# Maturing a nanobody against a helical repeat protein, one trial at a time

The surface at stake is a run of neighboring helices, where leucine, methionine and phenylalanine side chains form a greasy patch ringed by charged and polar residues, with a short tail beside it. It belongs to a tetratricopeptide repeat-containing protein from Candidatus Kryptonia. Repeats of this family are pairs of helices that stack into a scaffold, often used to hold other proteins.

The binder is a nanobody, a single antibody domain that reaches its target mainly through three loops, CDR1, CDR2 and CDR3. Every structure and every outcome below comes from a computer model, not from a laboratory measurement. Residues are numbered sequentially along each chain, not by an antibody scheme.

Target sequence: MKNKVLFLTLLMLLFGCSRNSKLDPLKKAEDEHQKGNIKRAIEIYTEFVRANPQNPRAPEVLFKLAQIYLNELKMPTKSTEFFNKIVEDYPKSKEAMKALFMIGFIYANELNDYEKAKIYYQKFLDLYPNSELAVSAKFELENLGRKPEELVK

Starting nanobody: QVQLVESGGGLVQAGGSLRLSCAASGRTLNIFEMGWFRQAPGKERESVAAIRLLSGVTHYADSVKGRFTISRDNSKNTVYLQMNSLKPEDTAVYYCAARDPLRPSPGSPFAYWGQGTQVTVSS

Here is the predicted structure of the unmutated complex.
């Protein structure tokens, strides 16, 4: 009886994180986001990155946070902070290239800071000259400050 | 992947009104701008109206200013085009389009396009 209770207690300790992991906190955050529970989704995503900075999905979660702050909360400056964290802390991640492009885009199109936009787009072209987004970065550089309808013919 | 579905087209008398809808679905978090384009038979496709989804800033072709209004639904990924005081020259297929800055398209920042909805304005 005592050994059975100790065994169950030890199993719970061994699988304590596993019980939380069975629900996959990233899936829970995504479900909360889809339900419109934006604050709850941010809380779960933020805690994940804080507790698991070495997890291979950390740059993906930071990218999601940047998108939520930009699109749902309409906080472009805060969004650039999350994209910059990917570029600085996860430079070899697949998200880093897209994050760098998005920083330039946000400065140009949402913050109207063309000096910073130029800096980040040029950095993008220096680091990723052959990427699928290189043509887009050059286009954005050449058209800084132009109205959206002037870009579409 | 993003899918755009237009609705609300049809036949209307000159001077009448129509309201077009475009519902975006899929991975819409990267969509920062949506717009309406139109193409009349034998003519090139032209911009009609666009809205930046974050700021709500709108743009209109000169030919529709004061008659058409683009708007968005904050609770859904849907944009609308209210078309008032319609003229026979407004007859065209109207296309919804969406801009994803991470998905380049040749010659246009708009990467996603709907199938189009016919608007016919009779005299």
């Amino acid at each position: 009886m005592k050994n059975k209770v100790l065994f169950l207690t030890l199993l719970m300790l061994l699988f304590g994180c596993s019980r939380n992991s069975k629900l996959d906190p990233l899936k829970k955050a995504e479900d909360e986001h889809q339900k419109g529970n934006i604050k709850r989704a941010i809380e779960i995503y933020t805690e994940f990155v804080r507790a698991n900075p070495q997890n291979p999905r950390a740059p993906e979660v930071l990218f999601k946070l940047a998108q939520i702050y930009l699109n749902e909360l309409k906080m472009p400056t805060k969004s650039t902070e999350f994209f910059n964290k990917i570029v600085e802390d996860y430079p070899k991640s697949k998200e880093a290239m897209k994050a760098l492009f998005m920083i330039g885009f946000i400065y140009a199109n949402e913050l109207n800071d063309y000096e910073k936009a130029k800096i980040y787009y040029q950095k993008f072209l220096d680091l990723y000259p052959n990427s699928e987004l290189a043509v887009s970065a050059k286009f954005e550089l050449e058209n800084l400050g132009r109205k959206p309808e002037e870009l579409v013919k | 992947q993003v899918q755009l579905v237009e609705s609300g087209g049809g036949l209307v008398q000159a001077g009448g009104s129509l309201r077009l809808s475009c519902a975006a679905s899929g991975r819409t978090l990267n969509i920062f701008e949506m717009g309406w384009f139109r193409q009349a038979p034998g003519k090139e496709r032209e911009s009609v109206a666009a809205i930046r989804l974050l700021s709500g800033v709108t743009h209109y072709a000169d030919s529709v200013k004061g008659r058409f209004t683009i708007s968005r639904d904050n609770s859904k990924n849907t944009v609308y085009l209210q078309m008032n005081s319609l003229k026979p020259e407004d007859t065209a297929v109207y296309y919804c389009a969406a801009r994803d800055p991470l998905r380049p398209s040749p010659g246009s920042p708009f990467a996603y396009w709907g199938q189009g909805t016919q608007v016919t304005v009779s005299s």

Each trial mutates the running best, which at first is the starting nanobody. A mutant replaces it only if the model ranks it higher. Before reading past a heading, try to guess the outcome.

## Trial 1: Ile31Gly

Ile31Gly, in CDR1 of the binder, is expected to hurt, and the running best stays. Ile31 makes no steady contact with the target, so no lost contact explains the drop. With glycine, the model no longer places this residue with confidence. Perhaps removing the whole side chain leaves the loop less well held.

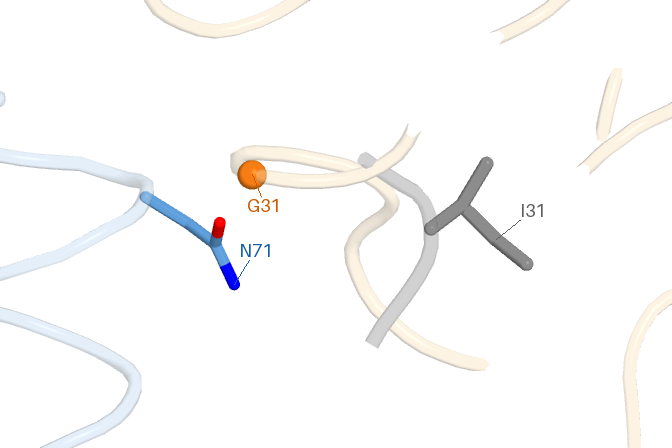
Close-up of Ile31Gly laid onto the earlier design's pose, with the old side chain in gray, the new one in orange and target Asn71 in blue. Only one of the repeated predictions is pictured each time, with dashes for its possible hydrogen bonds; a bond that most other predictions lack is treated as absent in the text.

## Trial 2: Leu102Trp

Leu102Trp, in CDR3, leaves predicted binding about where it was, so the running best stays. Leu102 sits against target Lys98, Phe101 and Met102. The larger tryptophan gives up Phe101 but reaches Phe63 and Leu133. Elsewhere, binder Phe32 loses target Asn71, and binder Glu33 comes near target Glu149, a like charge. The gains and losses plausibly cancel.

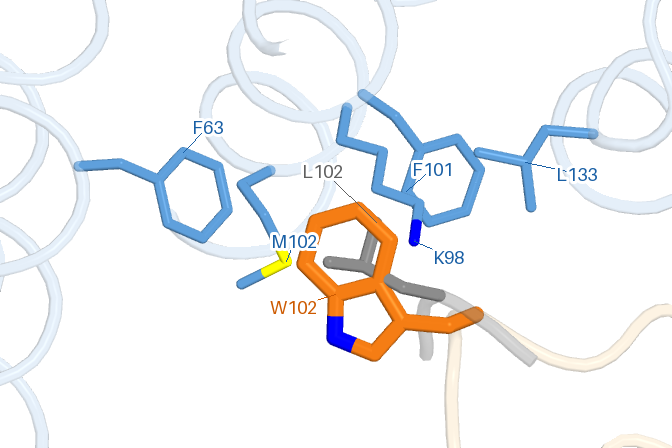
Close-up of Leu102Trp with target Phe63, Lys98, Phe101, Met102 and Leu133.

## Trial 3: Pro101Leu

Pro101Leu, the neighboring position in CDR3, is predicted to diminish binding severely, and the running best stays. Pro101 nestles against target Met102 and Phe105. Leucine is also nonpolar, yet the model cannot settle it in place. Its greater bulk may be too much for a spot that proline fills compactly.

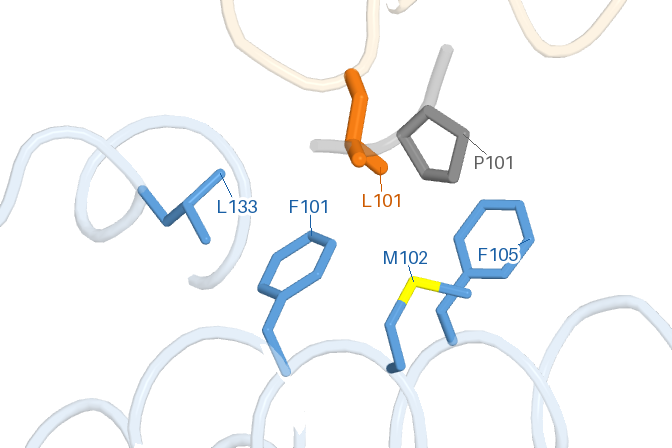
Close-up of Pro101Leu with target Phe101, Met102, Phe105 and Leu133.

## Trial 4: Leu54Ile

With Leu54Ile, in CDR2, the modelled interface improves, and the mutant becomes the running best. Leu54 touches target Leu70, Lys74 and Glu110; Ile54 keeps all three and adds Asn71. Binder Lys76 also gains a side-chain hydrogen bond to the backbone of Asn71, while binder Phe32 loses its packing there. Isoleucine has the same nonpolar bulk in a different shape, which seems to suit this spot.

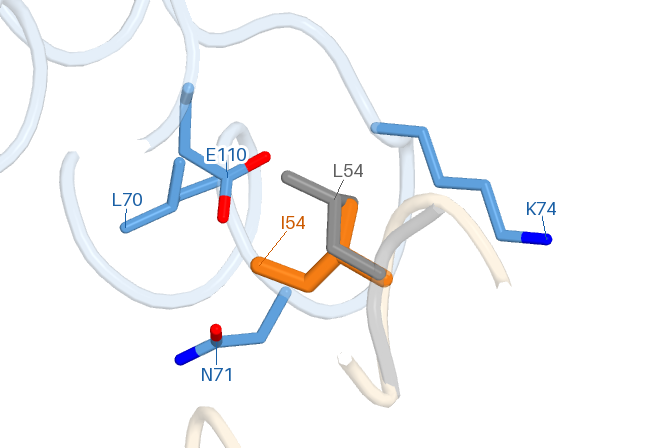
Close-up of Leu54Ile with target Leu70, Asn71, Lys74 and Glu110.

## Trial 5: Leu29Trp, Pro101Met and Pro104Glu

Together, Leu29Trp in CDR1 and Pro101Met and Pro104Glu in CDR3 are expected to make a far weaker binder, so the running best stays. Leu29 lies against target Gln67 and Glu72, and its backbone hydrogen-bonds to Asn71. Pro101 covers Met102 and Phe105, and Pro104 covers Leu133. None of the three replacements gets a confident position. A charged glutamate is a poor match for nonpolar Leu133, but the trial cannot say which mutation does the damage.

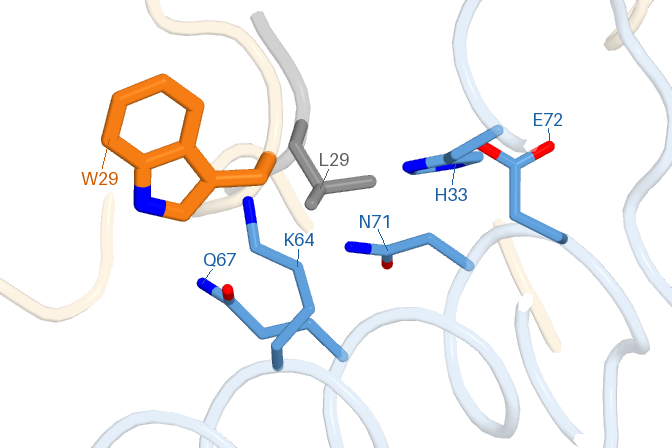
Close-up of Leu29Trp with target His33, Lys64, Gln67, Asn71 and Glu72.

## Trial 6: Phe32Tyr

Phe32Tyr, in CDR1, is expected to make no real difference, and the running best stays. Phe32 rests on target Phe105 alone, whereas Tyr32 also packs against Leu70, Asn71 and Met102. Tyrosine keeps the aromatic ring and adds a polar hydroxyl, so it can suit this mixed patch. Why the extra contacts bring no predicted gain is not evident from the model.

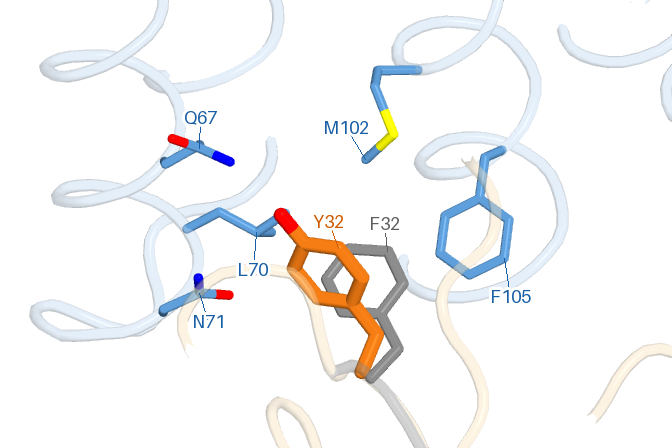
Close-up of Phe32Tyr with target Gln67, Leu70, Asn71, Met102 and Phe105.

## Trial 7: Ser55Lys

Ser55Lys, in CDR2, also comes out level with the running best, which stays. Ser55 only grazes target Glu110. Lys55 packs against that residue and hydrogen-bonds to its backbone, a sensible pairing of opposite charges. In exchange, binder Lys76 loses its bond to the backbone of Asn71, which may offset the gain.

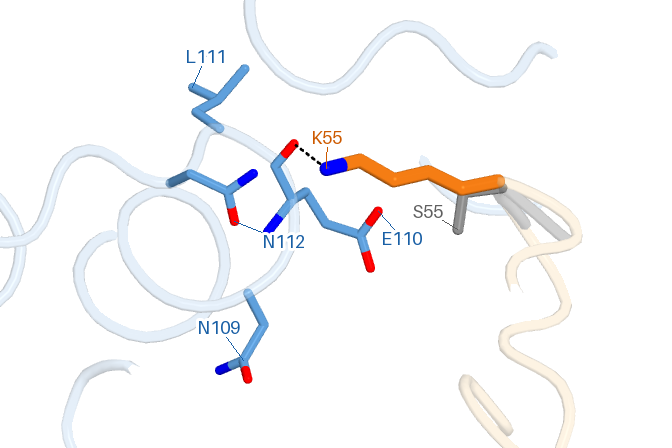
Close-up of Ser55Lys with target Asn109, Glu110, Leu111 and Asn112.

## Trial 8: Phe32Tyr, Ser55Lys and Ser108Gln

Combining Phe32Tyr and Ser55Lys with Ser108Gln, in CDR3, is predicted to boost binding, and the triple mutant becomes the running best. Tyr32 again spreads over target Leu70, Asn71, Met102 and Phe105, and Lys55 bonds to the backbone of Glu110. Ser108 merely brushes Phe139 and Val152; the longer Gln108 packs against Val152. Elsewhere, the backbone of binder Leu53 bonds to Lys74, and binder Arg99 bonds to Asn109. The first two mutations are neutral alone, but Ser108Gln is never tried by itself, so the gain could be its own or the combination's.

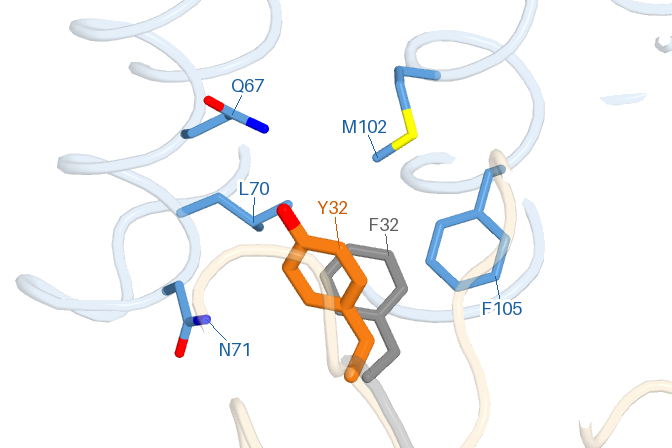
Close-up of Phe32Tyr in the triple mutant, with target Gln67, Leu70, Asn71, Met102 and Phe105.

## Trial 9: Leu29Ser, Arg99Gly and Gly107Pro

Leu29Ser in CDR1, with Arg99Gly and Gly107Pro in CDR3, is expected to hurt badly, and the running best stays. Leu29 packs against target His33, Lys64, Gln67 and Asn71. Arg99 forms a salt bridge with Glu140, bonds to Asn109 and covers Phe105. Gly107 lies only lightly near Phe139 and Leu151. The model places none of the replacements confidently. Losing a nonpolar anchor and a positive charge probably matters, though the shares cannot be separated.

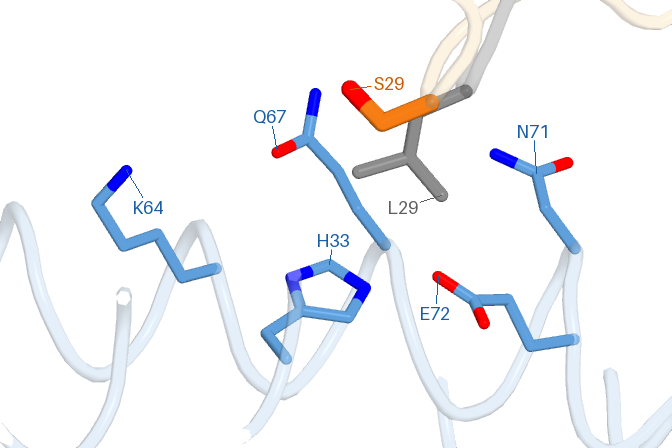
Close-up of Leu29Ser with target His33, Lys64, Gln67, Asn71 and Glu72.

## Trial 10: Asn30Asp, Ile31Arg and Leu53His

Asn30Asp and Ile31Arg in CDR1, with Leu53His in CDR2, are predicted to diminish binding by a wide margin, so the running best stays. Asn30 hydrogen-bonds to target Gln67, Ile31 skims Asn71, and the backbone of Leu53 bonds to Lys74. All three new residues lack a confident position. Two of them bring new charge to the loop, which may disturb it, but no single culprit can be named.

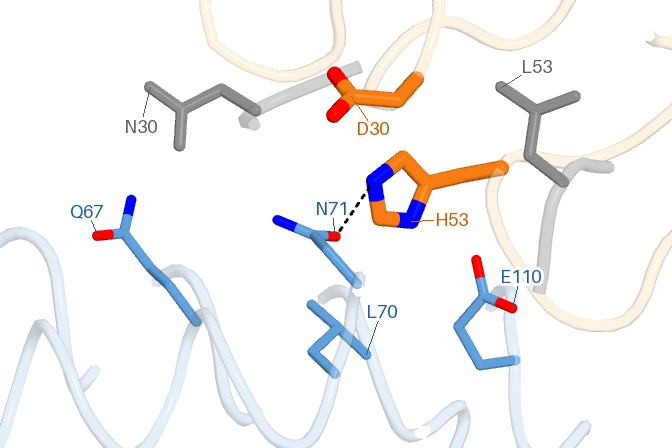
Close-up of Leu53His and Asn30Asp with target Gln67, Leu70, Asn71 and Glu110.

## Trial 11: Leu102Pro

With Leu102Pro, in CDR3, the modelled interface deteriorates sharply, and the running best stays. Leu102 now fills a space between target Phe63, Lys98 and Met102. Proline has no confident position there. It is nonpolar too, but smaller, so it probably cannot reach as far into the patch.

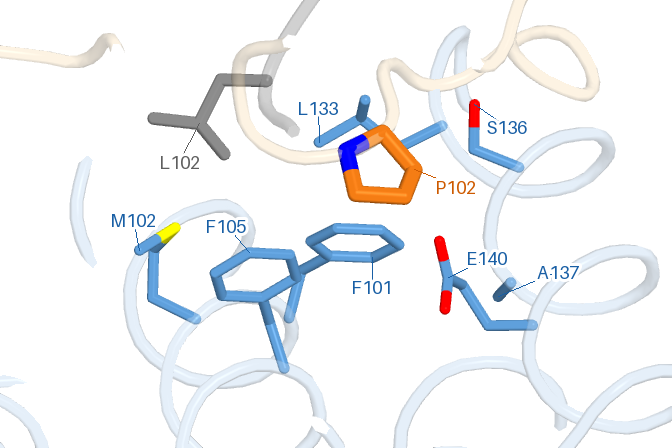
Close-up of Leu102Pro laid onto the earlier design's pose, with target Phe101, Met102, Phe105, Leu133, Ser136, Ala137 and Glu140.

## Trial 12: Phe110Leu

Phe110Leu, near the end of CDR3, is expected to be a weaker binder, and the running best stays. Phe110 packs against target Val152, which Leu110 only grazes. Binder Arg99 also loses Phe105 and Asn109, although binder His59 gains a hydrogen bond to Glu149. A smaller side chain without a ring likely covers the tail less well.

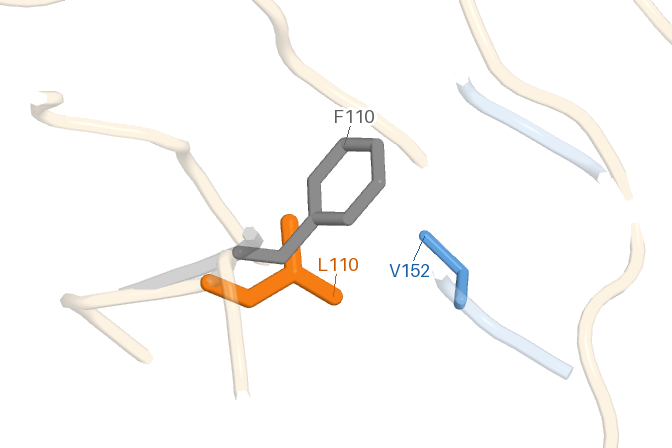
Close-up of Phe110Leu with target Val152.

## Trial 13: Glu33Asp

Glu33Asp, in CDR1, is expected to be a far stronger binder, and it becomes the running best. The contact at the site hardly changes: both acids just touch target Pro148. The visible difference lies elsewhere, where binder Arg27 now packs against His33, Gln34 and Gly36. The shorter acid may let CDR1 settle differently, but these contacts do not fully account for so large a gain.

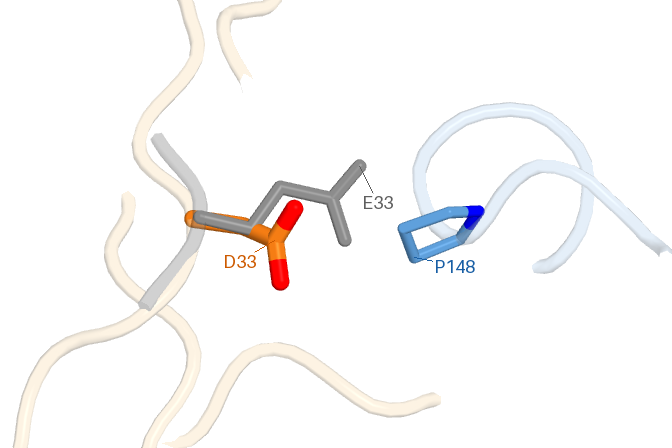
Close-up of Glu33Asp with target Pro148.

## Trial 14: Pro101Leu

Pro101Leu, in CDR3, returns on the improved background and is again predicted to diminish binding severely; the running best stays. Pro101 still covers target Met102 and Phe105, and leucine again finds no confident position. The repeat fits the idea that this spot has little room for a bulkier side chain.

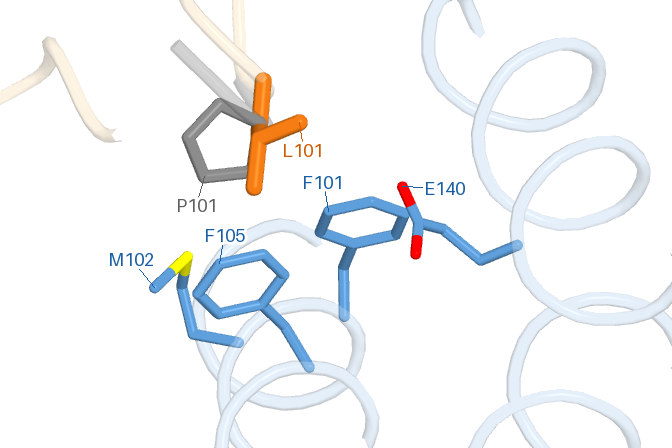
Close-up of Pro101Leu with target Phe101, Met102, Phe105 and Glu140.

## Trial 15: Ser105Thr

Ser105Thr, in CDR3, is expected to change little, and the running best stays. Ser105 has no steady target contact, and Thr105 only skims Ser136. Three contacts elsewhere disappear, including that of binder Gln108 with Val152, without a clear predicted cost. The mutation is small and sits at the margin, which fits a neutral result.

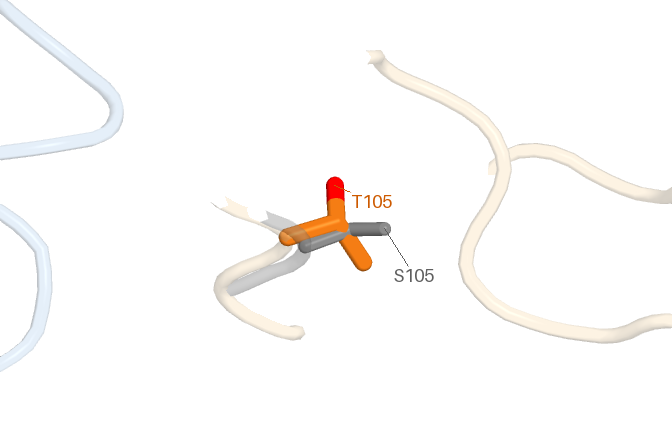
Close-up of Ser105Thr, with no target residue near enough to be drawn.

## Trial 16: Asp33Gln, Arg99Gly and Leu102Tyr

Asp33Gln in CDR1, with Arg99Gly and Leu102Tyr in CDR3, is expected to make a far weaker binder, so the running best stays. Gln33 packs against target Pro148, and Tyr102 trades Phe63 for Leu133. Gly99, however, keeps none of Arg99's contacts with Phe105, Asn109, Glu140 and Pro148. Binder Arg27 also loses His33, Gln34 and Gly36. The lost positive charge facing Glu140 is a likely contributor, though three mutations share the result.

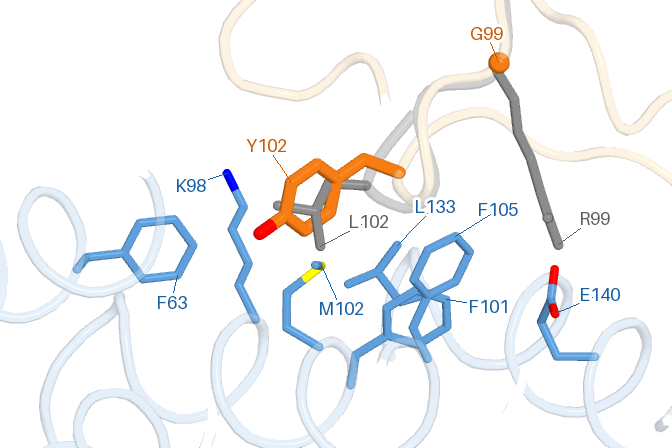
Close-up of Leu102Tyr and Arg99Gly with target Phe63, Lys98, Phe101, Met102, Phe105, Leu133 and Glu140.

## The final design

The overall best is the mutant from Trial 13, carrying Phe32Tyr, Glu33Asp, Leu54Ile, Ser55Lys and Ser108Gln. It is predicted to bind far more strongly than the starting nanobody.

Final nanobody: QVQLVESGGGLVQAGGSLRLSCAASGRTLNIYDMGWFRQAPGKERESVAAIRLIKGVTHYADSVKGRFTISRDNSKNTVYLQMNSLKPEDTAVYYCAARDPLRPSPGQPFAYWGQGTQVTVSS

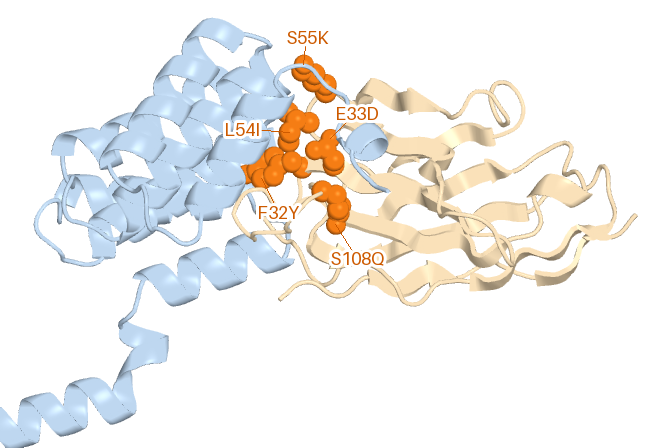
The whole final complex, with the target in pale blue, the binder in pale orange and the side chains that differ from the start as orange spheres.

## What this target wants from a binder

The predictions favor a nonpolar core with charges placed around it. In CDR3, position 101 favors compact proline over leucine, which fails on two backgrounds. Position 102 favors a side chain that reaches the greasy patch: leucine works, tryptophan is tolerated, and proline fails. Position 110 favors phenylalanine against Val152 of the target.

In CDR2, isoleucine is favored at 54, while lysine at 55 suits the acidic Glu110 but shows no gain alone. In CDR1, aspartate at 33 is strongly favored over glutamate, for reasons only partly visible. Tyrosine at 32 does as well as phenylalanine, and glycine at 31 is best avoided.

Other lessons are less certain because mutations came together. Arg99, facing Glu140, and nonpolar Leu29 look worth keeping, since every trial that replaces either one fares far worse, but always alongside other mutations. Glutamine at 108 appears only within a winning trio. Overall, the predictions favor keeping the greasy contacts, matching charge with opposite charge, and treating bulk in CDR3 with care.